The target was a ferredoxin from Nitrososphaerota: MGRKTKNVSPEPKKNHQNSQSKAFDHNLSVDVDESLCIGCCSCEIIAPKVFTIDKLKMINPKSHVHNQYGASYEKIMDAAETCPTKAIQVGERKSGKKIFPR

The starting binder was a nanobody, numbered sequentially along its chain: QVQLQESGGGLVQAGSSLRLACAATGSIGSILHEGWYRQAPGKQRGMVAIIASNGSTGYADSVKGRFTISRDNAKNTVYLQMNSLKPEDTATYYCHAAYRYDDYGDPYAVEYWGQGTQVTVSS

A model of the two together, with the target as the first chain:
Amino acid sequence: MGRKTKNVSPEPKKNHQNSQSKAFDHNLSVDVDESLCIGCCSCEIIAPKVFTIDKLKMINPKSHVHNQYGASYEKIMDAAETCPTKAIQVGERKSGKKIFPR
Amino acid sequence: QVQLQESGGGLVQAGSSLRLACAATGSIGSILHEGWYRQAPGKQRGMVAIIASNGSTGYADSVKGRFTISRDNAKNTVYLQMNSLKPEDTATYYCHAAYRYDDYGDPYAVEYWGQGTQVTVSS
Repeated sequence: MGRKTKNVSPEPKKNHQNSQSKAFDHNLSVDVDESLCIGCCSCEIIAPKVFTIDKLKMINPKSHVHNQYGASYEKIMDAAETCPTKAIQVGERKSGKKIFPR
Repeated sequence: QVQLQESGGGLVQAGSSLRLACAATGSIGSILHEGWYRQAPGKQRGMVAIIASNGSTGYADSVKGRFTISRDNAKNTVYLQMNSLKPEDTATYYCHAAYRYDDYGDPYAVEYWGQGTQVTVSS
């Protein structure tokens, strides 16, 4: 992912060395219902650090979550809401409460 | 902003065919997927057919083998060919599209809906 550029006075450089401590710390559990997934790649396009589709190995490739903490709450919800078959399921990790699909 | 305009609906007898079209205009982003949904009175809107930018398709079980979704990239138009129509296919049909846009290289999706076109299939 490329760096964003802003039109405001630059802030001092942020320390980017702690990538693990900068992982998104949300209370989400994300899963893909493979029976609903059609392999459209939308989720991989929107949130590539969370979802991947194995295009090389299967006749009917499916999305998989490879990193629960790979994107913000908003980015994960964008991918889930964009999925045309609502195959992405999002819940609260601690409580098990279902967030999406509603 | 994007506008989706459906056309091709109408009243037909069972067994007939119709072809719906959905033309997109405006600030169209990169296609994630496009599709058709339908809603009969008193029912929830349901997926009918989806076509993704990578060519993947999905169909509701009730229309498999009878309906075919396709896209004309030059016209920014998606089609639904509906064959062997049944009275239970009667509904308002809505075009739907999801596009990718970028915010400083950070992708996001925006979804659009058409106004709907009526399909009525008589016995």

All structures and outcomes here come from computer models, and none has been checked by experiment.

## Variant 1: Y104S

The first mutation replaced Tyr104, in the binder's CDR3, with a small serine. The tyrosine had no lasting contact with the target. Predicted affinity fell sharply, and the starting design remained the parent. Ser104 made no stable contact either, although the binder shifted on the target. The contacts offered no explanation, but the aromatic ring may have helped shape the loop.

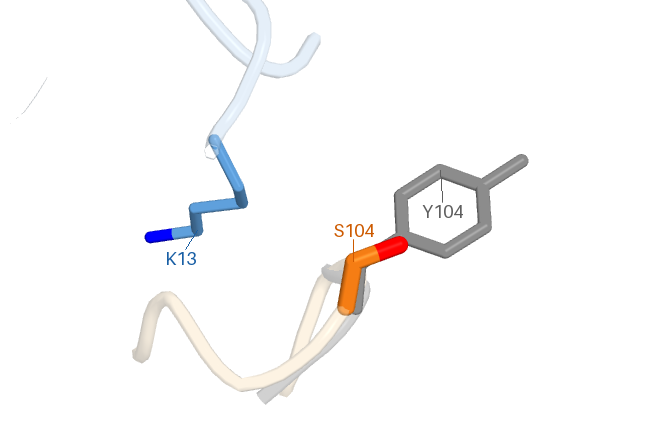
Y104S near target Lys13, with the parent overlaid on the new pose, the old side chain in gray, the new one in orange and target residues in blue. In every panel, a dashed line is a polar contact in that particular model; the text goes by what most predictions agree on, which may be fewer bonds.

## Variant 2: G58W

Gly58, in the binder's CDR2, only grazed target Ile38. With tryptophan in its place, the modelled interaction was about as strong as before, so the parent was retained. Trp58 packed against target Ile38 and Thr85, the pose shifted, and binder Met47 also reached Thr85. There was evidently room for a large ring, but the extra packing brought no net gain, perhaps because the rearrangement had a cost.

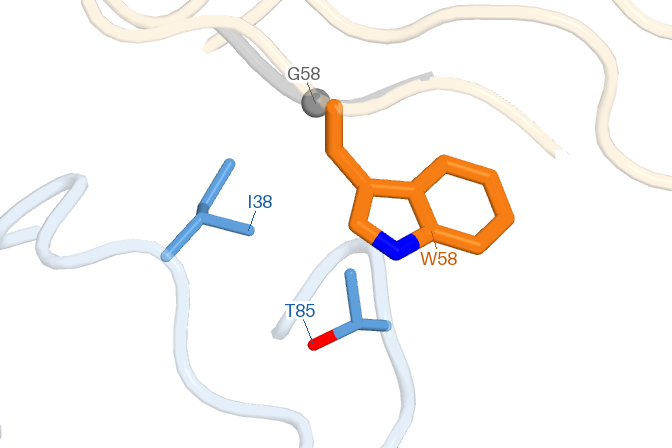
G58W with target Ile38 and Thr85.

## Variant 3: S56Y+T57D

Two CDR2 neighbors changed together. Binder Ser56 had hydrogen-bonded to the backbone of target Gly39, while Thr57 brushed Ile38. This variant was expected to be a much weaker binder and was dropped. The model could not place it reliably on the target. A rigid ring may have crowded the target's loop, or the new negative charge may have been poorly accommodated, but the two effects could not be separated.

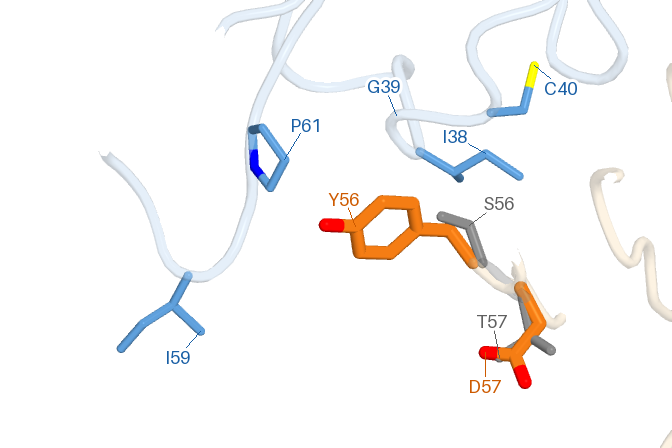
S56Y+T57D placed on the parent's pose, with target Ile38, Gly39, Cys40, Ile59 and Pro61.

## Variant 4: P107E

Next, Pro107 in CDR3 became glutamate. Its backbone had formed a hydrogen bond with target Lys75, which also made a salt bridge with binder Asp106. The calculation strongly disfavored the mutation, and the parent stayed. No convincing binding mode emerged. Although an acid might seem a natural partner for lysine, proline restricts the backbone, and that stiffness probably helped present this stretch of CDR3 to Lys75.

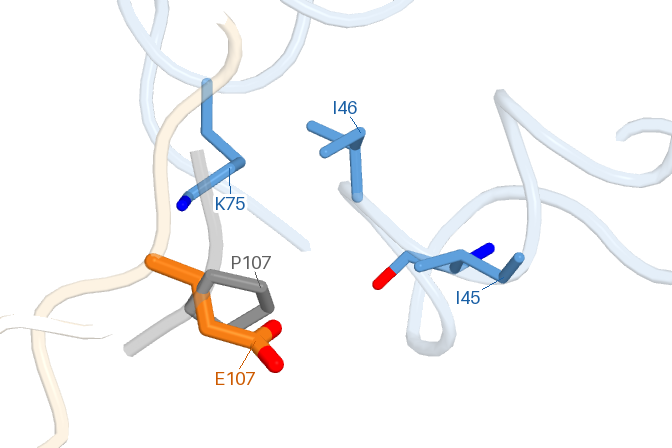
P107E placed on the parent's pose, with target Ile45, Ile46 and Lys75.

## Variant 5: G58R+E111Y

This variant changed Gly58 in CDR2 and Glu111 in CDR3. Both had only marginal contacts, the glycine with target Ile38 and the glutamate with target Glu81 and Thr82. The pair underperformed in silico and was not kept.

The binder adopted a different pose. Arg58 lay against target Ile45 and Pro48. Tyr111 hydrogen-bonded to the backbones of target Gly39 and Met58, packing against those residues and against Ile53, Lys55 and Pro61. This new arrangement apparently offered less than the one it replaced, though neither mutation could be singled out from this variant alone.

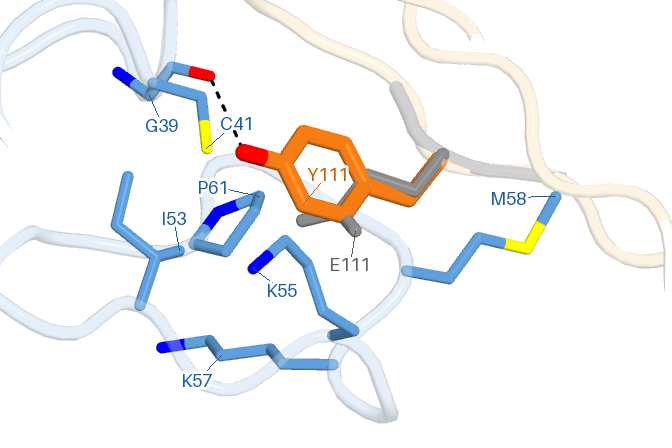
E111Y with target Gly39, Ile53, Lys55, Met58 and Pro61, the parent overlaid on the new pose.

## Variant 6: D103S

Asp103, a CDR3 residue with no persistent target contact, was changed to serine. The modelled interaction became much weaker, leaving the parent in place. Ser103 also stayed clear of the target, but the pose moved and binder Asn54 lost its packing against target Cys40. The effect was presumably indirect, with the aspartate supporting a CDR3 conformation that seated the rest of the binder.

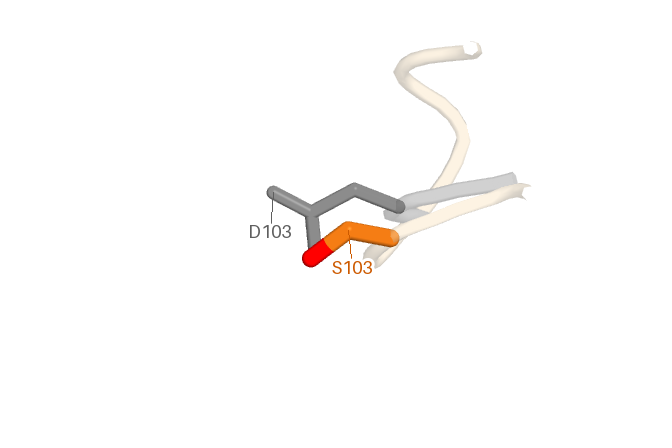
D103S with the parent overlaid on the new pose and no target residue close enough to be drawn.

## Variant 7: N54I

In CDR2, Asn54 hydrogen-bonded to the backbone of target Gly39 and packed against Cys40. Exchanging it for isoleucine caused a large fall in predicted affinity, and the mutation was discarded.

Ile54 rested on target Pro61 instead, and the binder slid. Its Leu32, His33 and Ala52 picked up contacts with target Cys41, Cys40 and Ile38, respectively. However, Leu32 left target Ile45, and both the Asp106 salt bridge and the Pro107 hydrogen bond to target Lys75 disappeared. An isoleucine side chain cannot form hydrogen bonds, so the asparagine's amide had probably helped keep the whole interface aligned.

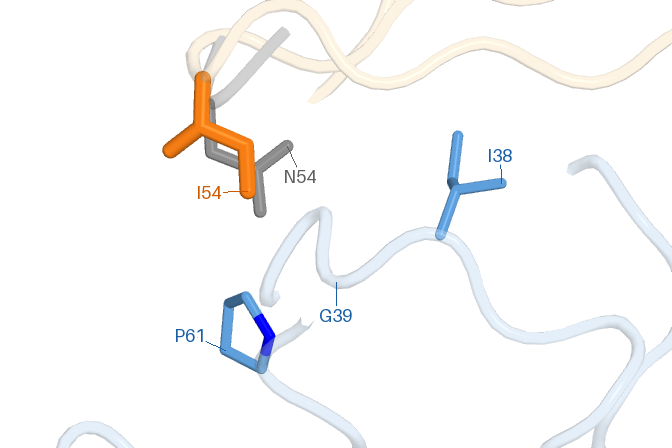
N54I with target Ile38, Gly39 and Pro61, the parent overlaid on the new pose.

## Variant 8: H33Y

His33, in CDR1, hydrogen-bonded to the backbone of target Thr82 and packed against Pro84. The tyrosine variant underperformed badly in silico and was set aside. Its position on the target was left uncertain. Tyrosine is also aromatic and polar, but its hydroxyl lies farther out than histidine's nitrogens, so it likely could not make the same bond in the same space.

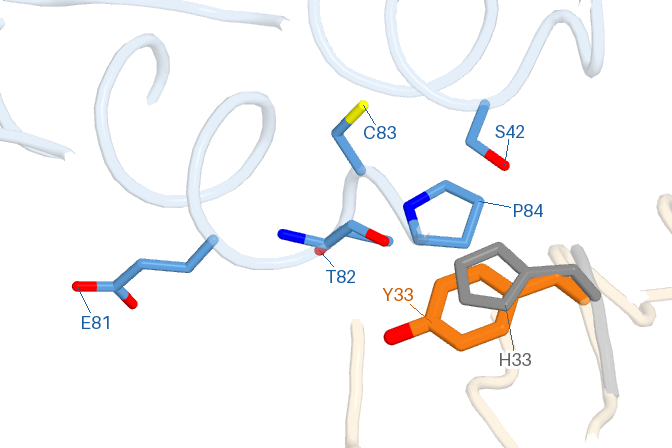
H33Y placed on the parent's pose, with target Ser42, Glu81, Thr82, Cys83 and Pro84.

## Variant 9: E111H

Here binder Glu111, which lightly touched target Glu81 and Thr82, became histidine. The variant was expected to be a stronger binder and became the new parent. With a shift in pose, His111 both hydrogen-bonded to target Thr82 and packed against it. The compact, polar ring seemed to suit this helical patch. Removing a negative charge near Glu81 may also have helped, although the earlier tyrosine variant suggested that losing the charge was not enough.

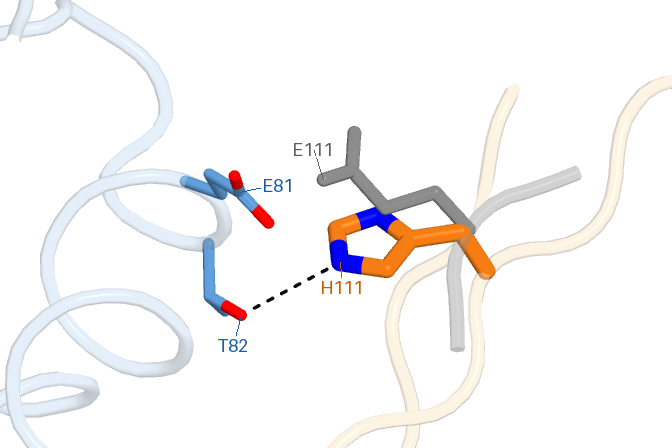
E111H with target Glu81 and Thr82.

## Variant 10: S56R+R100M

In the parent, which now carried E111H, Ser56 hydrogen-bonded to the backbone of target Ile38, and Arg100 in CDR3 packed against target Ile45. Replacing them with arginine and methionine was heavily disfavored by the calculation, so neither was kept. No dependable pose was found. A long, charged side chain may have fitted poorly beside the Ile38 loop, but the mutation at position 100 could equally have been responsible.

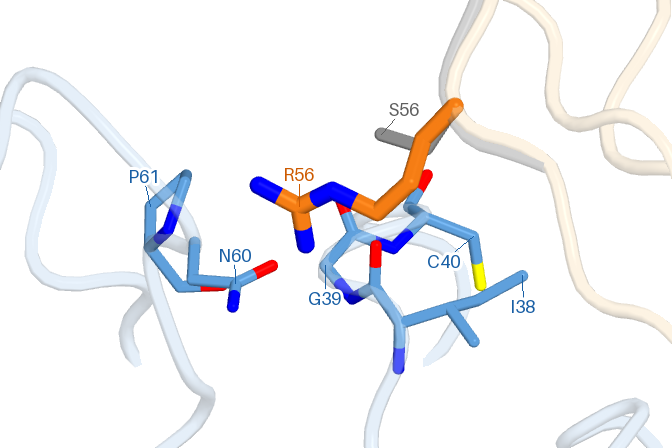
S56R placed on the parent's pose, with target Ile38, Gly39, Cys40, Asn60 and Pro61.

## Variant 11: Y104R

Binder Tyr104, still without a consistent partner on the target, was now changed to arginine. The modelled interaction weakened, and the parent was unchanged. The pose shifted, but Arg104 found no regular contact. As with serine, the interface did not account for the result, and both outcomes were compatible with a role for tyrosine within CDR3 itself.

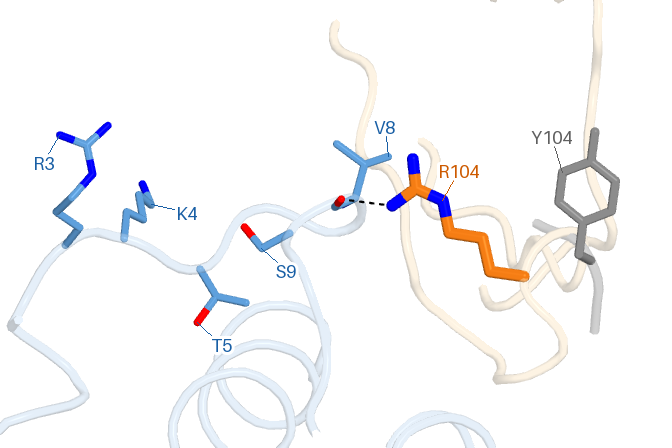
Y104R with target Arg3, Lys4, Thr5, Val8 and Ser9.

## Variant 12: H111Y

This mutation put tyrosine in place of binder His111, which hydrogen-bonded to and packed against target Thr82. Predicted affinity fell steeply, and histidine was retained. The binder took a different pose, with Tyr111 bonding to the backbones of target Gly39 and Met58 and packing against Ile53, Lys55, Met58 and Pro61.

These were nearly the same contacts as in G58R+E111Y, so tyrosine alone was enough to relocate this part of the binder. The longer side chain probably fitted poorly beside Thr82, and its many new contacts did not compensate.

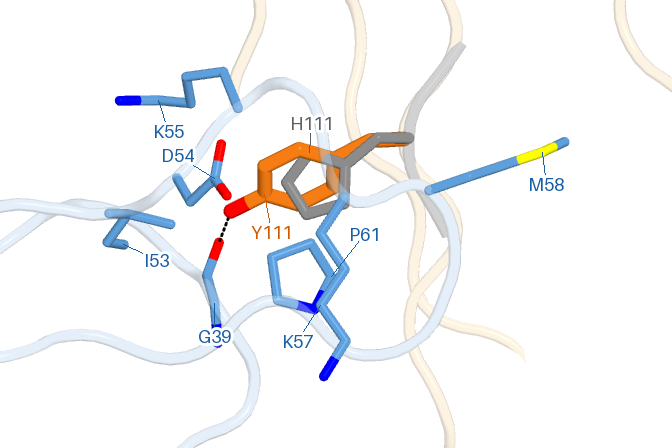
H111Y with target Gly39, Ile53, Lys55, Met58 and Pro61, the parent overlaid on the new pose.

## Variant 13: H33G+R100L

Binder His33, which engaged the target's Thr82 backbone and Pro84, became glycine, while Arg100, lying against target Ile45, became leucine. The result was expected to be a far weaker binder and was not carried forward. The model settled on no clear pose. Glycine could supply neither the histidine's hydrogen bond nor its packing. Together with H33Y, this suggested a need for histidine's particular geometry, although R100L may have contributed.

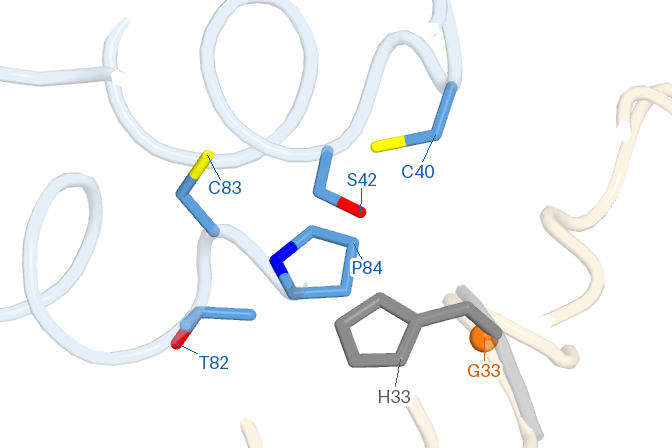
H33G placed on the parent's pose, with target Cys40, Ser42, Thr82, Cys83 and Pro84.

## Variant 14: I50L+Y108T

Ile50 in CDR2 packed against target Ile38 and Pro84, and Tyr108 in CDR3 skimmed target Ile46 and Asp78. With leucine and threonine at these positions, the binder fell far behind the parent in silico and was dropped. The pose shifted, yet Leu50 kept the same partners, and Thr108 made glancing contact with target Lys75 and Asp78. These modest differences did not explain so large a loss. Altered branching at position 50 or reduced support for CDR3 could have been involved.

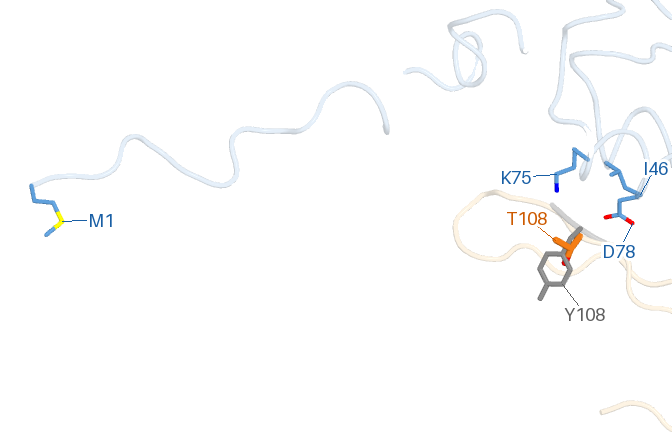
Y108T with target Met1, Ile46, Lys75 and Asp78.

## Variant 15: L32F

Leu32, in CDR1, sat against Ser42 and Ile45 on a target helix. On mutation to phenylalanine, the modelled interaction weakened greatly, so leucine stayed. The binder docked differently, with Phe32 against the target's loop residues Ile38 and Cys40. Both side chains are hydrophobic, which pointed to shape as the likely problem: the helix seemed to accommodate a branched aliphatic group better than a broad, flat ring.

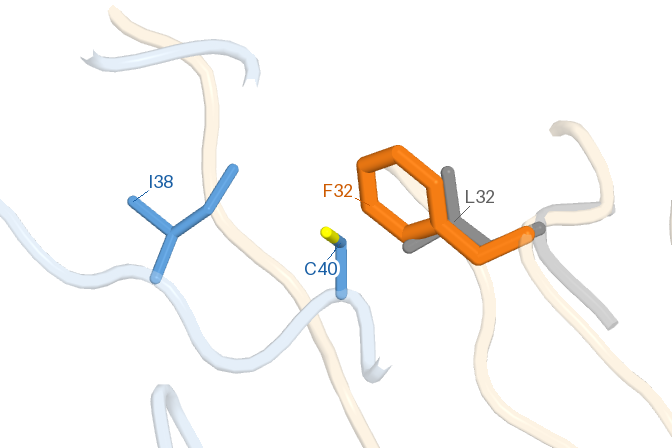
L32F with target Ile38 and Cys40, the parent overlaid on the new pose.

## Variant 16: S56M+R100A

Binder Ser56, hydrogen-bonded to the backbone of target Ile38, became methionine, and Arg100, packed against target Ile45, became alanine. Predicted affinity rose, and both mutations were carried forward.

Met56 only brushed target Ile38 and Gly39, and Ala100 made just faint contact with Ile45. As the pose shifted, however, binder Leu32 regained its packing against target Ile46. Trimming position 100 may have let the binder settle against the helix in a way that methionine or leucine there did not. Flexible, uncharged Met56 may also have been easier to accommodate than tyrosine or arginine. Neither mutation was tried alone, so the gain belonged to the pair.

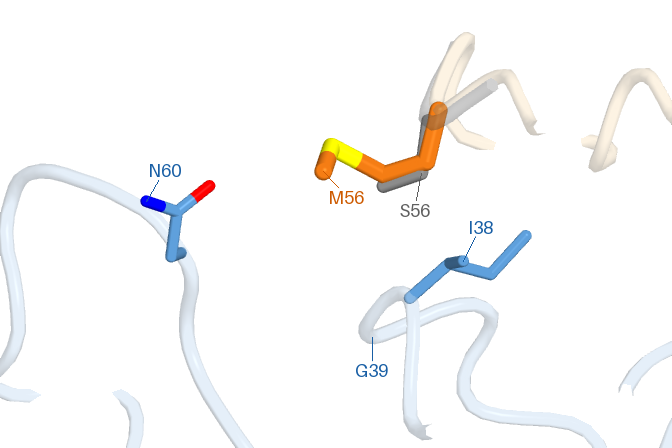
S56M with target Ile38, Gly39 and Asn60.

## The design and its target

The best design combined S56M+R100A+E111H. It was expected to be a much stronger binder than the starting nanobody, and its interface was modelled with confidence.

Its sequence was: QVQLQESGGGLVQAGSSLRLACAATGSIGSILHEGWYRQAPGKQRGMVAIIASNGMTGYADSVKGRFTISRDNAKNTVYLQMNSLKPEDTATYYCHAAYAYDDYGDPYAVHYWGQGTQVTVSS

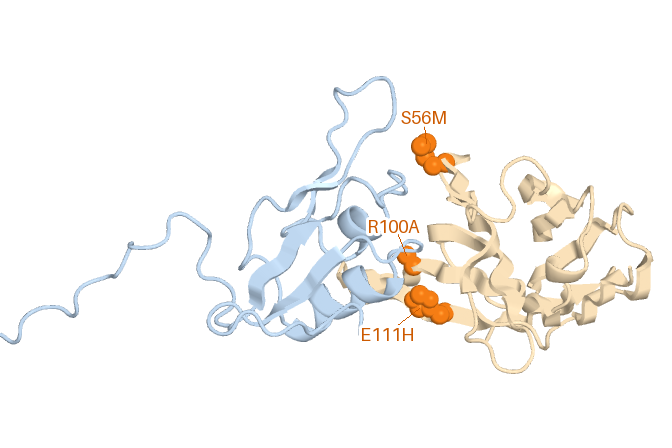
The whole final complex, with the target in pale blue, the binder in pale orange and the side chains that differ from the start as orange spheres.

On the target's helices, the predictions favored an aliphatic binder Leu32 against Ser42, Ile45 and Ile46, and two compact, hydrogen-bonding rings at Thr82: binder His33, which also packed on target Pro84, and His111. In CDR3, acidic Asp106 and rigid Pro107 held target Lys75, while Ala109 bonded through its backbone to target Asp78 and packed on Thr82.

On the target's loops, they favored hydrophobic binder Ile50 against Ile38 and Pro84, small Ala52 against Cys40, and the amide of Asn54 at the Gly39 backbone. At the edge of the site, they preferred binder Met56 and Ala100 as a pair.

The calculations argued against larger aromatic rings at binder positions 32, 33 and 111, against trading the Asn54 hydrogen bond for hydrophobic bulk, and against giving up Pro107. They also favored preserving binder Asp103 and Tyr104, which mattered without steadily touching the target. Overall, they rewarded side chains that fitted the existing binding site, while new contacts made in a different pose brought no benefit.